Side-chain swaps in a minibinder against a ketosteroid isomerase homolog

The binder covers a surface formed mainly by β-strands on a ketosteroid isomerase homolog from Alphaproteobacteria, where aromatic and aliphatic side chains lie among charged ones. The binder has 63 residues and meets this surface with two helices and adjoining loops. All structures and effects on binding described here are computed, not measured.

Target sequence: MNTMKHTLVGMMGLALMIALPAKAQTSPEEVADAFHKAIETADEAAVERLLAPEVMILEGGHAQTSRADYMGGHMKSDMTFIPHMTRTVLDRKATTDGDLAWVVTFSTMKGTYKGKDYDFASREMLVMKKTDGAWQITLVHWADK

Starting binder: MEITDEEFVEVLEEKLEEALKYREKYPELYRRFLELKKRIISAMGERKSERGRRLRRRLLRLR

Co-folded model of the target and the binder:
């Protein structure tokens, strides 16, 4: 049962591709996953598509208050560091209410970069707004735990 | 799988406390957090459970 549960959770992305033949709107959870994948693979076009122009990004007492602000600096650091890490999602809760969604993700990050080991927890909050039928991220709050 | 509404409120409290540290430098960020709080409280207020009412009261006390 535990193996089946873990396999099913890991296979839910694949099952969604198979079990949803009609072109379904990307869910808040899928947007959250796509955002992290875009950073992990340095896919700037995907980041631009997934973030709202007015997105706020808060981390470590610093804020970017637009997509252009994030992409022009902080994103470049993320795209350099994050591909060296293994991210493990421990738990996630997505809630949707009309055109608003919020996604809280607890995860760990482990890896080695430039000879230094990293092993830390993350409590991420994403807020999303549906615009023209698509979810875009309007708030990213990253906090280490 | 088991992030509760209570844990979500804890995260929101953390985010607001962090924004307070930067209120002078980022006053618009703080304002946006307050507006987000109001929208979330409104959405949660549609719940009739005792747990939902308790969480709503907790959020209303955030600065």
């Amino acid at each position: 049962m535990n193996t089946m549960k873990h396999t099913l959770v890991g296979m839910m992305g694949l099952a969604l591709m198979i079990a949803l033949p009609a072109k379904a709107q990307t869910s808040p959870e899928e947007v959250a996953d796509a955002f992290h994948k875009a950073i992990e693979t340095a896919d700037e076009a995907a980041v631009e598509r997934l973030l709202a122009p007015e997105v706020m990004i808060l981390e470590g007492g610093h804020a970017q208050t637009s997509r252009a602000d994030y992409m022009g600096g902080h994103m470049k650091s993320d795209m350099t560091f994050i591909p060296h890490m293994t991210r493990t999602v421990l738990d996630r809760k997505a809630t949707t209410d009309g055109d608003l969604a919020w996604v809280v993700t607890f995860s760990t990050m482990k890896g080695t970069y430039k000879g230094k080991d990293y092993d830390f927890a993350s409590r991420e909050m994403l807020v999303m707004k549906k615009t023209d039928g698509a979810w875009q991220i309007t708030l990213v709050h990253w906090a280490d735990k | 799988m088991e992030i509760t509404d209570e844990e979500f409120v804890e995260v929101l409290e953390e985010k607001l406390e962090e924004a307070l540290k930067y209120r002078e430098k980022y006053p618009e960020l703080y304002r946006r957090f307050l507006e987000l709080k109001k929208r979330i409280i409104s959405a949660m207020g549609e719940r009739k459970s005792e747990r939902g009412r308790r969480l709503r009261r907790r959020l209303l006390r955030l600065r």

Each mutant is compared with the parent sequence, meaning the best design so far, and its swaps are carried forward only where stated.

Predicted binding after K15H remains comparable. In helix 1, histidine keeps the lysine's packing against target M125 and H141, and a hydrogen bond to the H141 side chain replaces those to the target backbone, apparently an even trade.

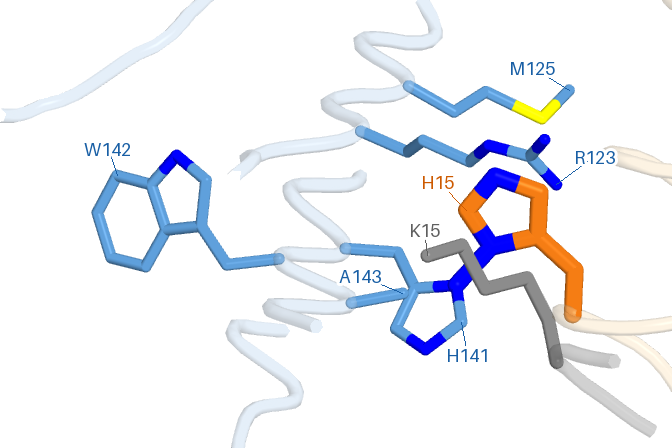
K15H beside target R123, M125 and H141, with the old side chain gray, the new one orange and target residues blue. Throughout, dashed lines are the polar contacts of just the one model drawn; some don't hold up in repeat predictions, and the text doesn't count them.

L29W+R39I presumably makes the binder inferior to the parent sequence. Beforehand, in helix 2, L29 rests on target M56 and L58, and R39 forms a salt bridge with target D99. The mutant cannot be placed reliably, so crowding by tryptophan and loss of the charge pair are only possible causes.

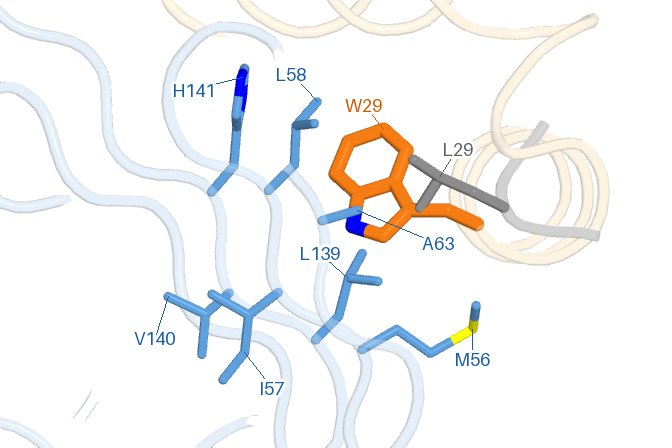
L29W with target M56, L58 and L139.

With K15R+E18D, modelled affinity is preserved. Arginine still lies against target M125 and H141 and bonds to the target backbone, while the shorter aspartate, a turn along helix 1, retains the hydrogen bond to target H141. Both swaps conserve charge, which may explain the tolerance.

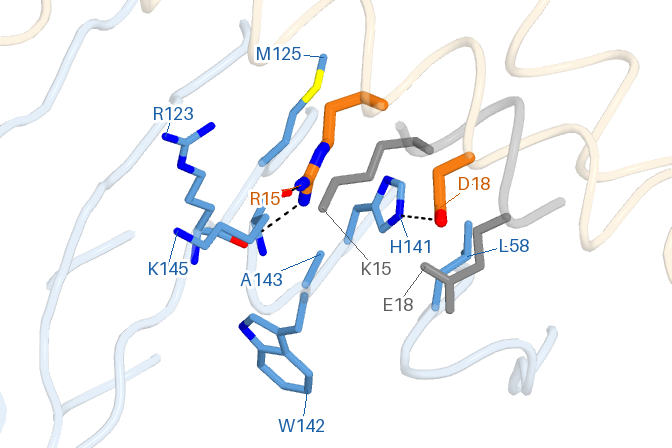
K15R+E18D with target R123, M125, H141 and K145.

Computed binding after I3V+L29A stays about level. In the N-terminal loop, valine keeps the backbone hydrogen bond to target D91 and the packing on target F106. Alanine gives up most of the leucine's contact with target M56 and L58, suggesting that position 29 needs little bulk.

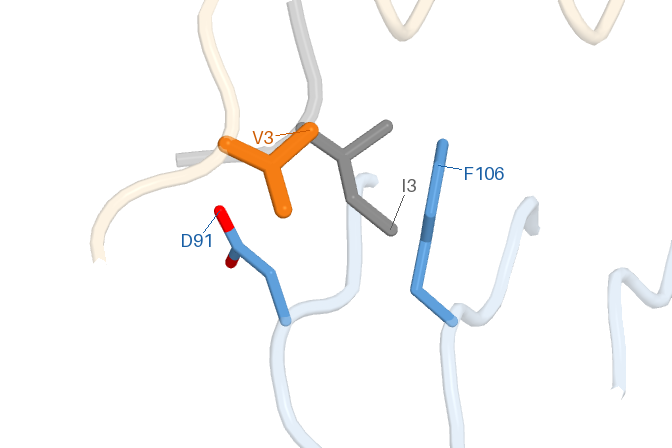
I3V with target D91 and F106, the old binder superimposed on the new pose.

Y22F is expected to leave the binder on par with the parent sequence. This helix 1 tyrosine touches target G61, and phenylalanine also reaches target L58, H62 and A63. The hydroxyl appears dispensable, though the wider contact brings no evident gain.

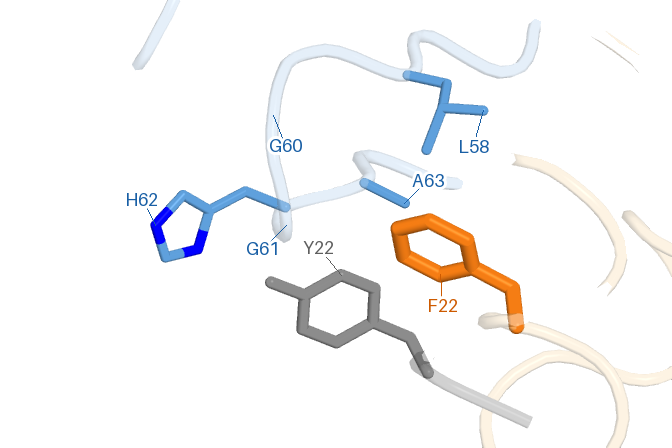
Y22F among target L58, G61, H62 and A63.

Where E10Y is made, predicted affinity holds. Neither side chain at this helix 1 position engages the target steadily, which probably accounts for the indifference.

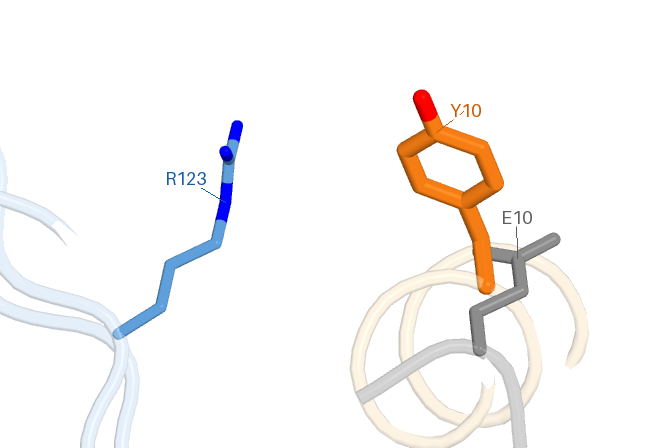
E10Y and target R123.

Modelled binding after V11A+R32T deteriorates sharply. In the parent sequence, V11 in helix 1 sits on target V104 and F106, while R32 in helix 2 lies against target M56 and bonds to the backbone of target E54. No dependable complex emerges for the mutant. Shortening both side chains may loosen both helices, but their shares cannot be separated.

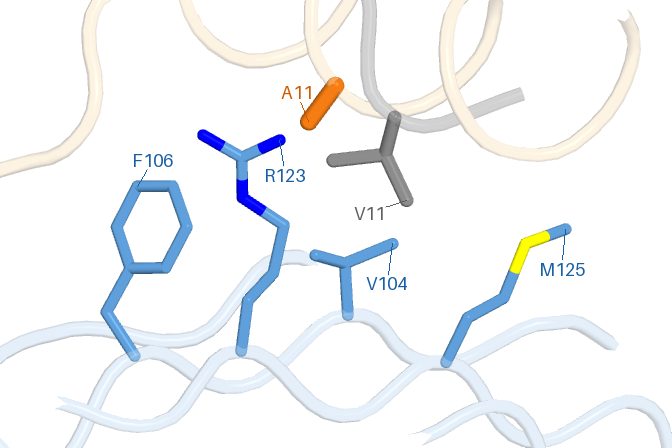
V11A with target V104, F106, R123 and M125.

E14N+R47D presumably makes the binder superior to the parent sequence, and both swaps are carried forward. In helix 1, asparagine gives up a salt bridge to target R123 and only grazes target K145. Loop residue 47 goes from brushing target T95 to having no stable partner. Elsewhere, binder Y26 gains packing on target H62 and binder L36 on target W102, but the contacts of the swapped residues do not explain the gain.

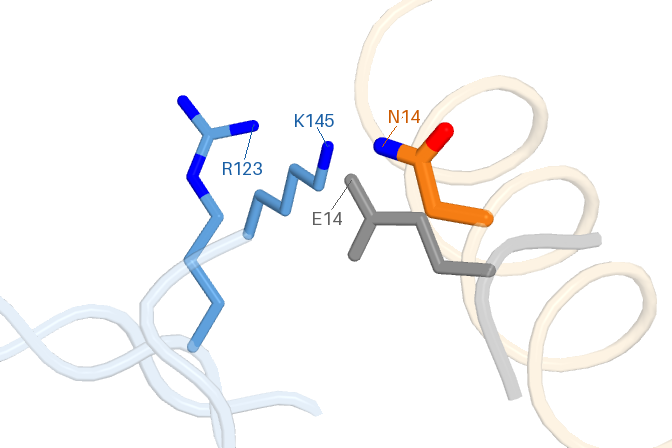
E14N with target R123 and K145.

With E2D+F8P, computed affinity falls steeply. E2 in the N-terminal loop ordinarily makes a backbone hydrogen bond to target D91, and F8 covers target K93, W102 and V104. The mutant's position on the target is uncertain. Proline is the likelier cause, since it removes an aromatic ring and can distort helix 1.

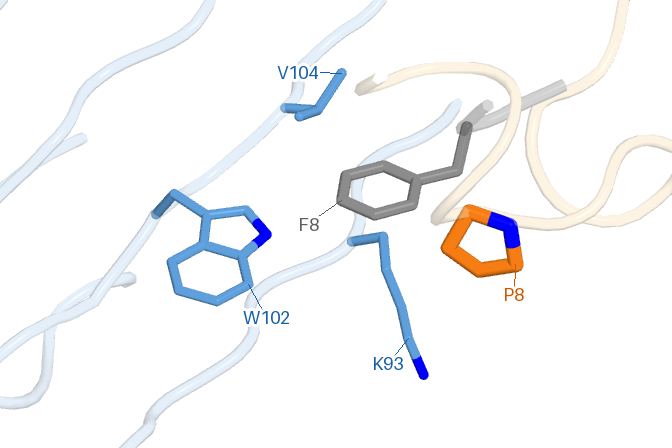
F8P with target K93, W102 and V104.

Predicted binding after E28Y+I40W deteriorates greatly. Both helix 2 positions keep their partners, 28 on target M56 and 40 on target W102, and tyrosine adds target T65. However, binder E18 loses its hydrogen bond to target H141 and binder Y26 leaves target H62, so the larger rings may shift how the binder sits.

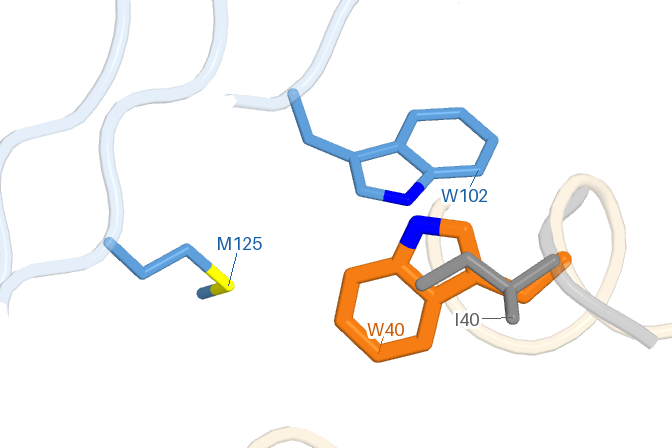
I40W with target W102 and M125.

E10R+R32V is expected to make the binder inferior to the parent sequence. Position 10 has little contact before or after. Valine merely skims target L139, whereas R32 lies on target M56 and bonds to the backbone of target E54 and T138. Given the tolerance of E10Y, losing R32 is the more plausible cause.

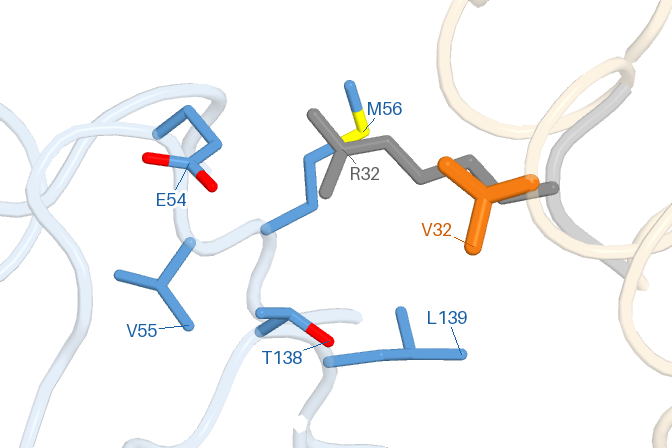
R32V with target E54, M56, T138 and L139.

Where E17R+F33H is made, modelled affinity climbs, and this mutant becomes the parent sequence. Position 17 in helix 1 has no lasting target contact in either form. In helix 2, histidine keeps the phenylalanine's packing on target L139 and H141 and adds a hydrogen bond to the latter, as binder K15 loses one. A polar ring may suit this partly polar patch, although neither swap is tested alone.

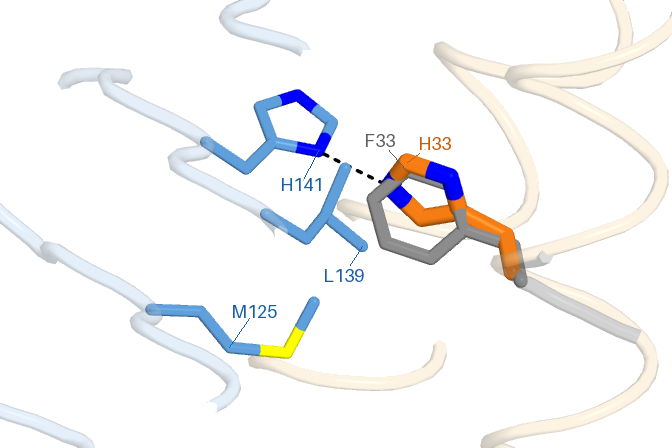
F33H with target M125, L139 and H141.

Computed binding after E2F+L36V remains comparable. Position 2 loses its backbone hydrogen bond to target D91, and valine in helix 2 keeps target W102 and V127 but no longer reaches target M125. New packing by binder E35 and R39 may compensate.

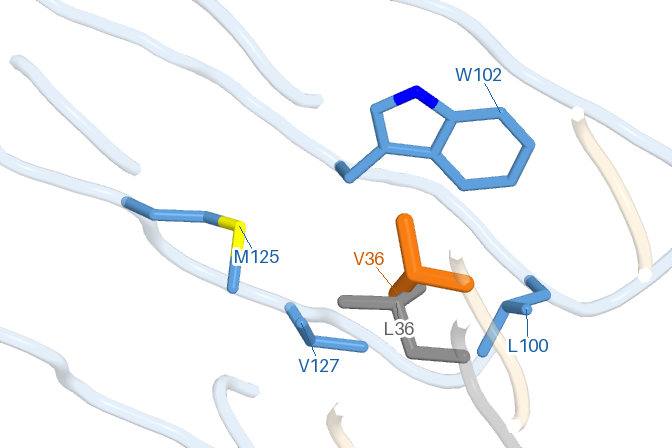
L36V among target L100, W102, M125 and V127.

E2N+Y26E presumably leaves the binder far inferior to the parent sequence. Beforehand, E2 bonds through its backbone to target D91, and Y26, in the loop between the helices, rests on target A63 and bonds to its backbone. The mutant has no trustworthy placement. Because position 2 accepts phenylalanine, replacing the Y26 ring with a charge is the stronger suspect.

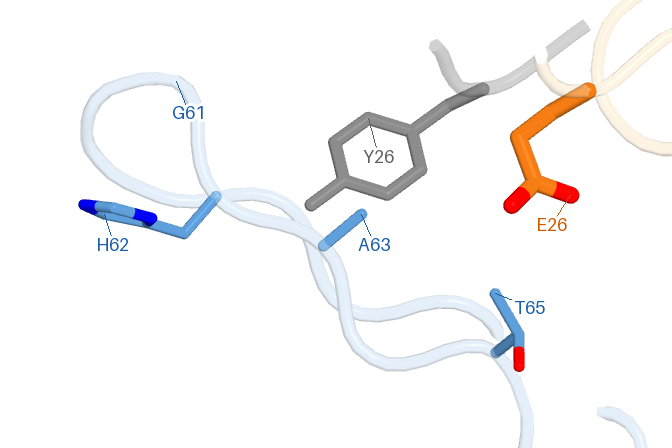
Y26E with target G61, H62, A63 and T65.

With N14E+R32H, predicted affinity drops. Glutamate trades contact with target K145 for the original salt bridge to target R123. Histidine touches target M56 and L139 but lacks the arginine's bonds to the backbone of target E54 and T138. That loss fits the other R32 mutants, though the reversion at 14 may also contribute.

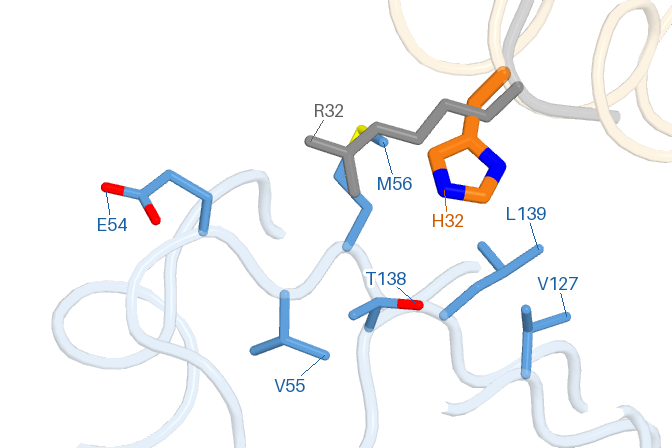
R32H with target E54, M56, T138 and L139.

Modelled binding after E7D improves, and the swap is kept. Both acids, early in helix 1, lie against target F106, but their neighbours rearrange. Binder I3 exchanges target R92 for L90, binder F8 leaves target W102 and gains D91 and R92, and binder E2 loses its bond to target D91. The shorter side chain may let this end of the binder settle more favorably.

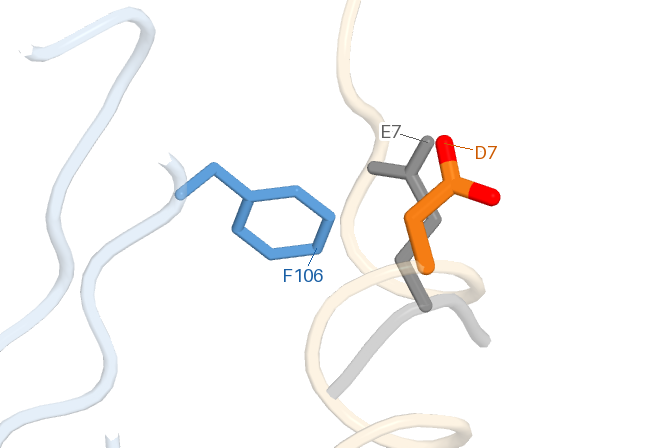
E7D and target F106.

The best design overall is E7D+E14N+E17R+F33H+R47D. It is predicted to bind far better than the starting binder, and its interface is modelled with confidence.

Final binder: MEITDEDFVEVLENKLREALKYREKYPELYRRHLELKKRIISAMGEDKSERGRRLRRRLLRLR

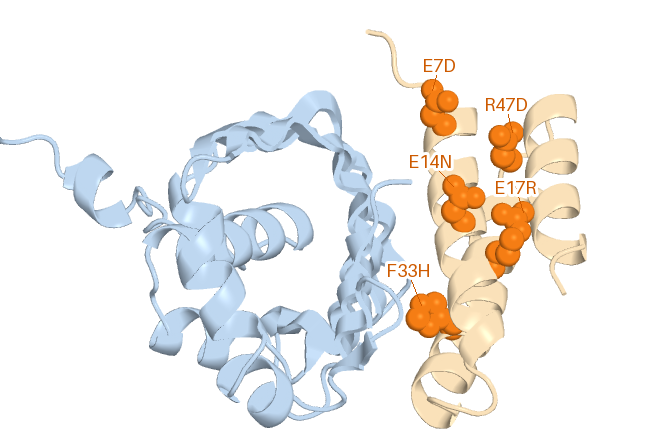
The final complex, with the target pale blue, the binder pale orange and side chains that differ from the start as orange spheres.

The predictions favor a binder that covers the strands with nonpolar side chains: I3, F8, V11 and L12 around target V104 and F106, and aliphatic residues at 36 and 40 against target W102. Alongside these, they favor a long hydrogen-bond donor, arginine, at 32 to reach the target backbone, tyrosine at 26 against target A63, and probably histidine at 33 to pair with target H141. Aspartate at 7 is the only gain traced to a single swap, while N14 with D47 and R17 with H33 are supported as pairs.

Binder positions 10, 15 and 22 tolerate some variation, and an added contact or salt bridge does not by itself raise predicted affinity. On the evidence of paired swaps, the predictions disfavor shortening R32, proline at 8, alanine at 11 and glutamate at 26, as well as the bulky helix 2 combinations L29W+R39I and E28Y+I40W.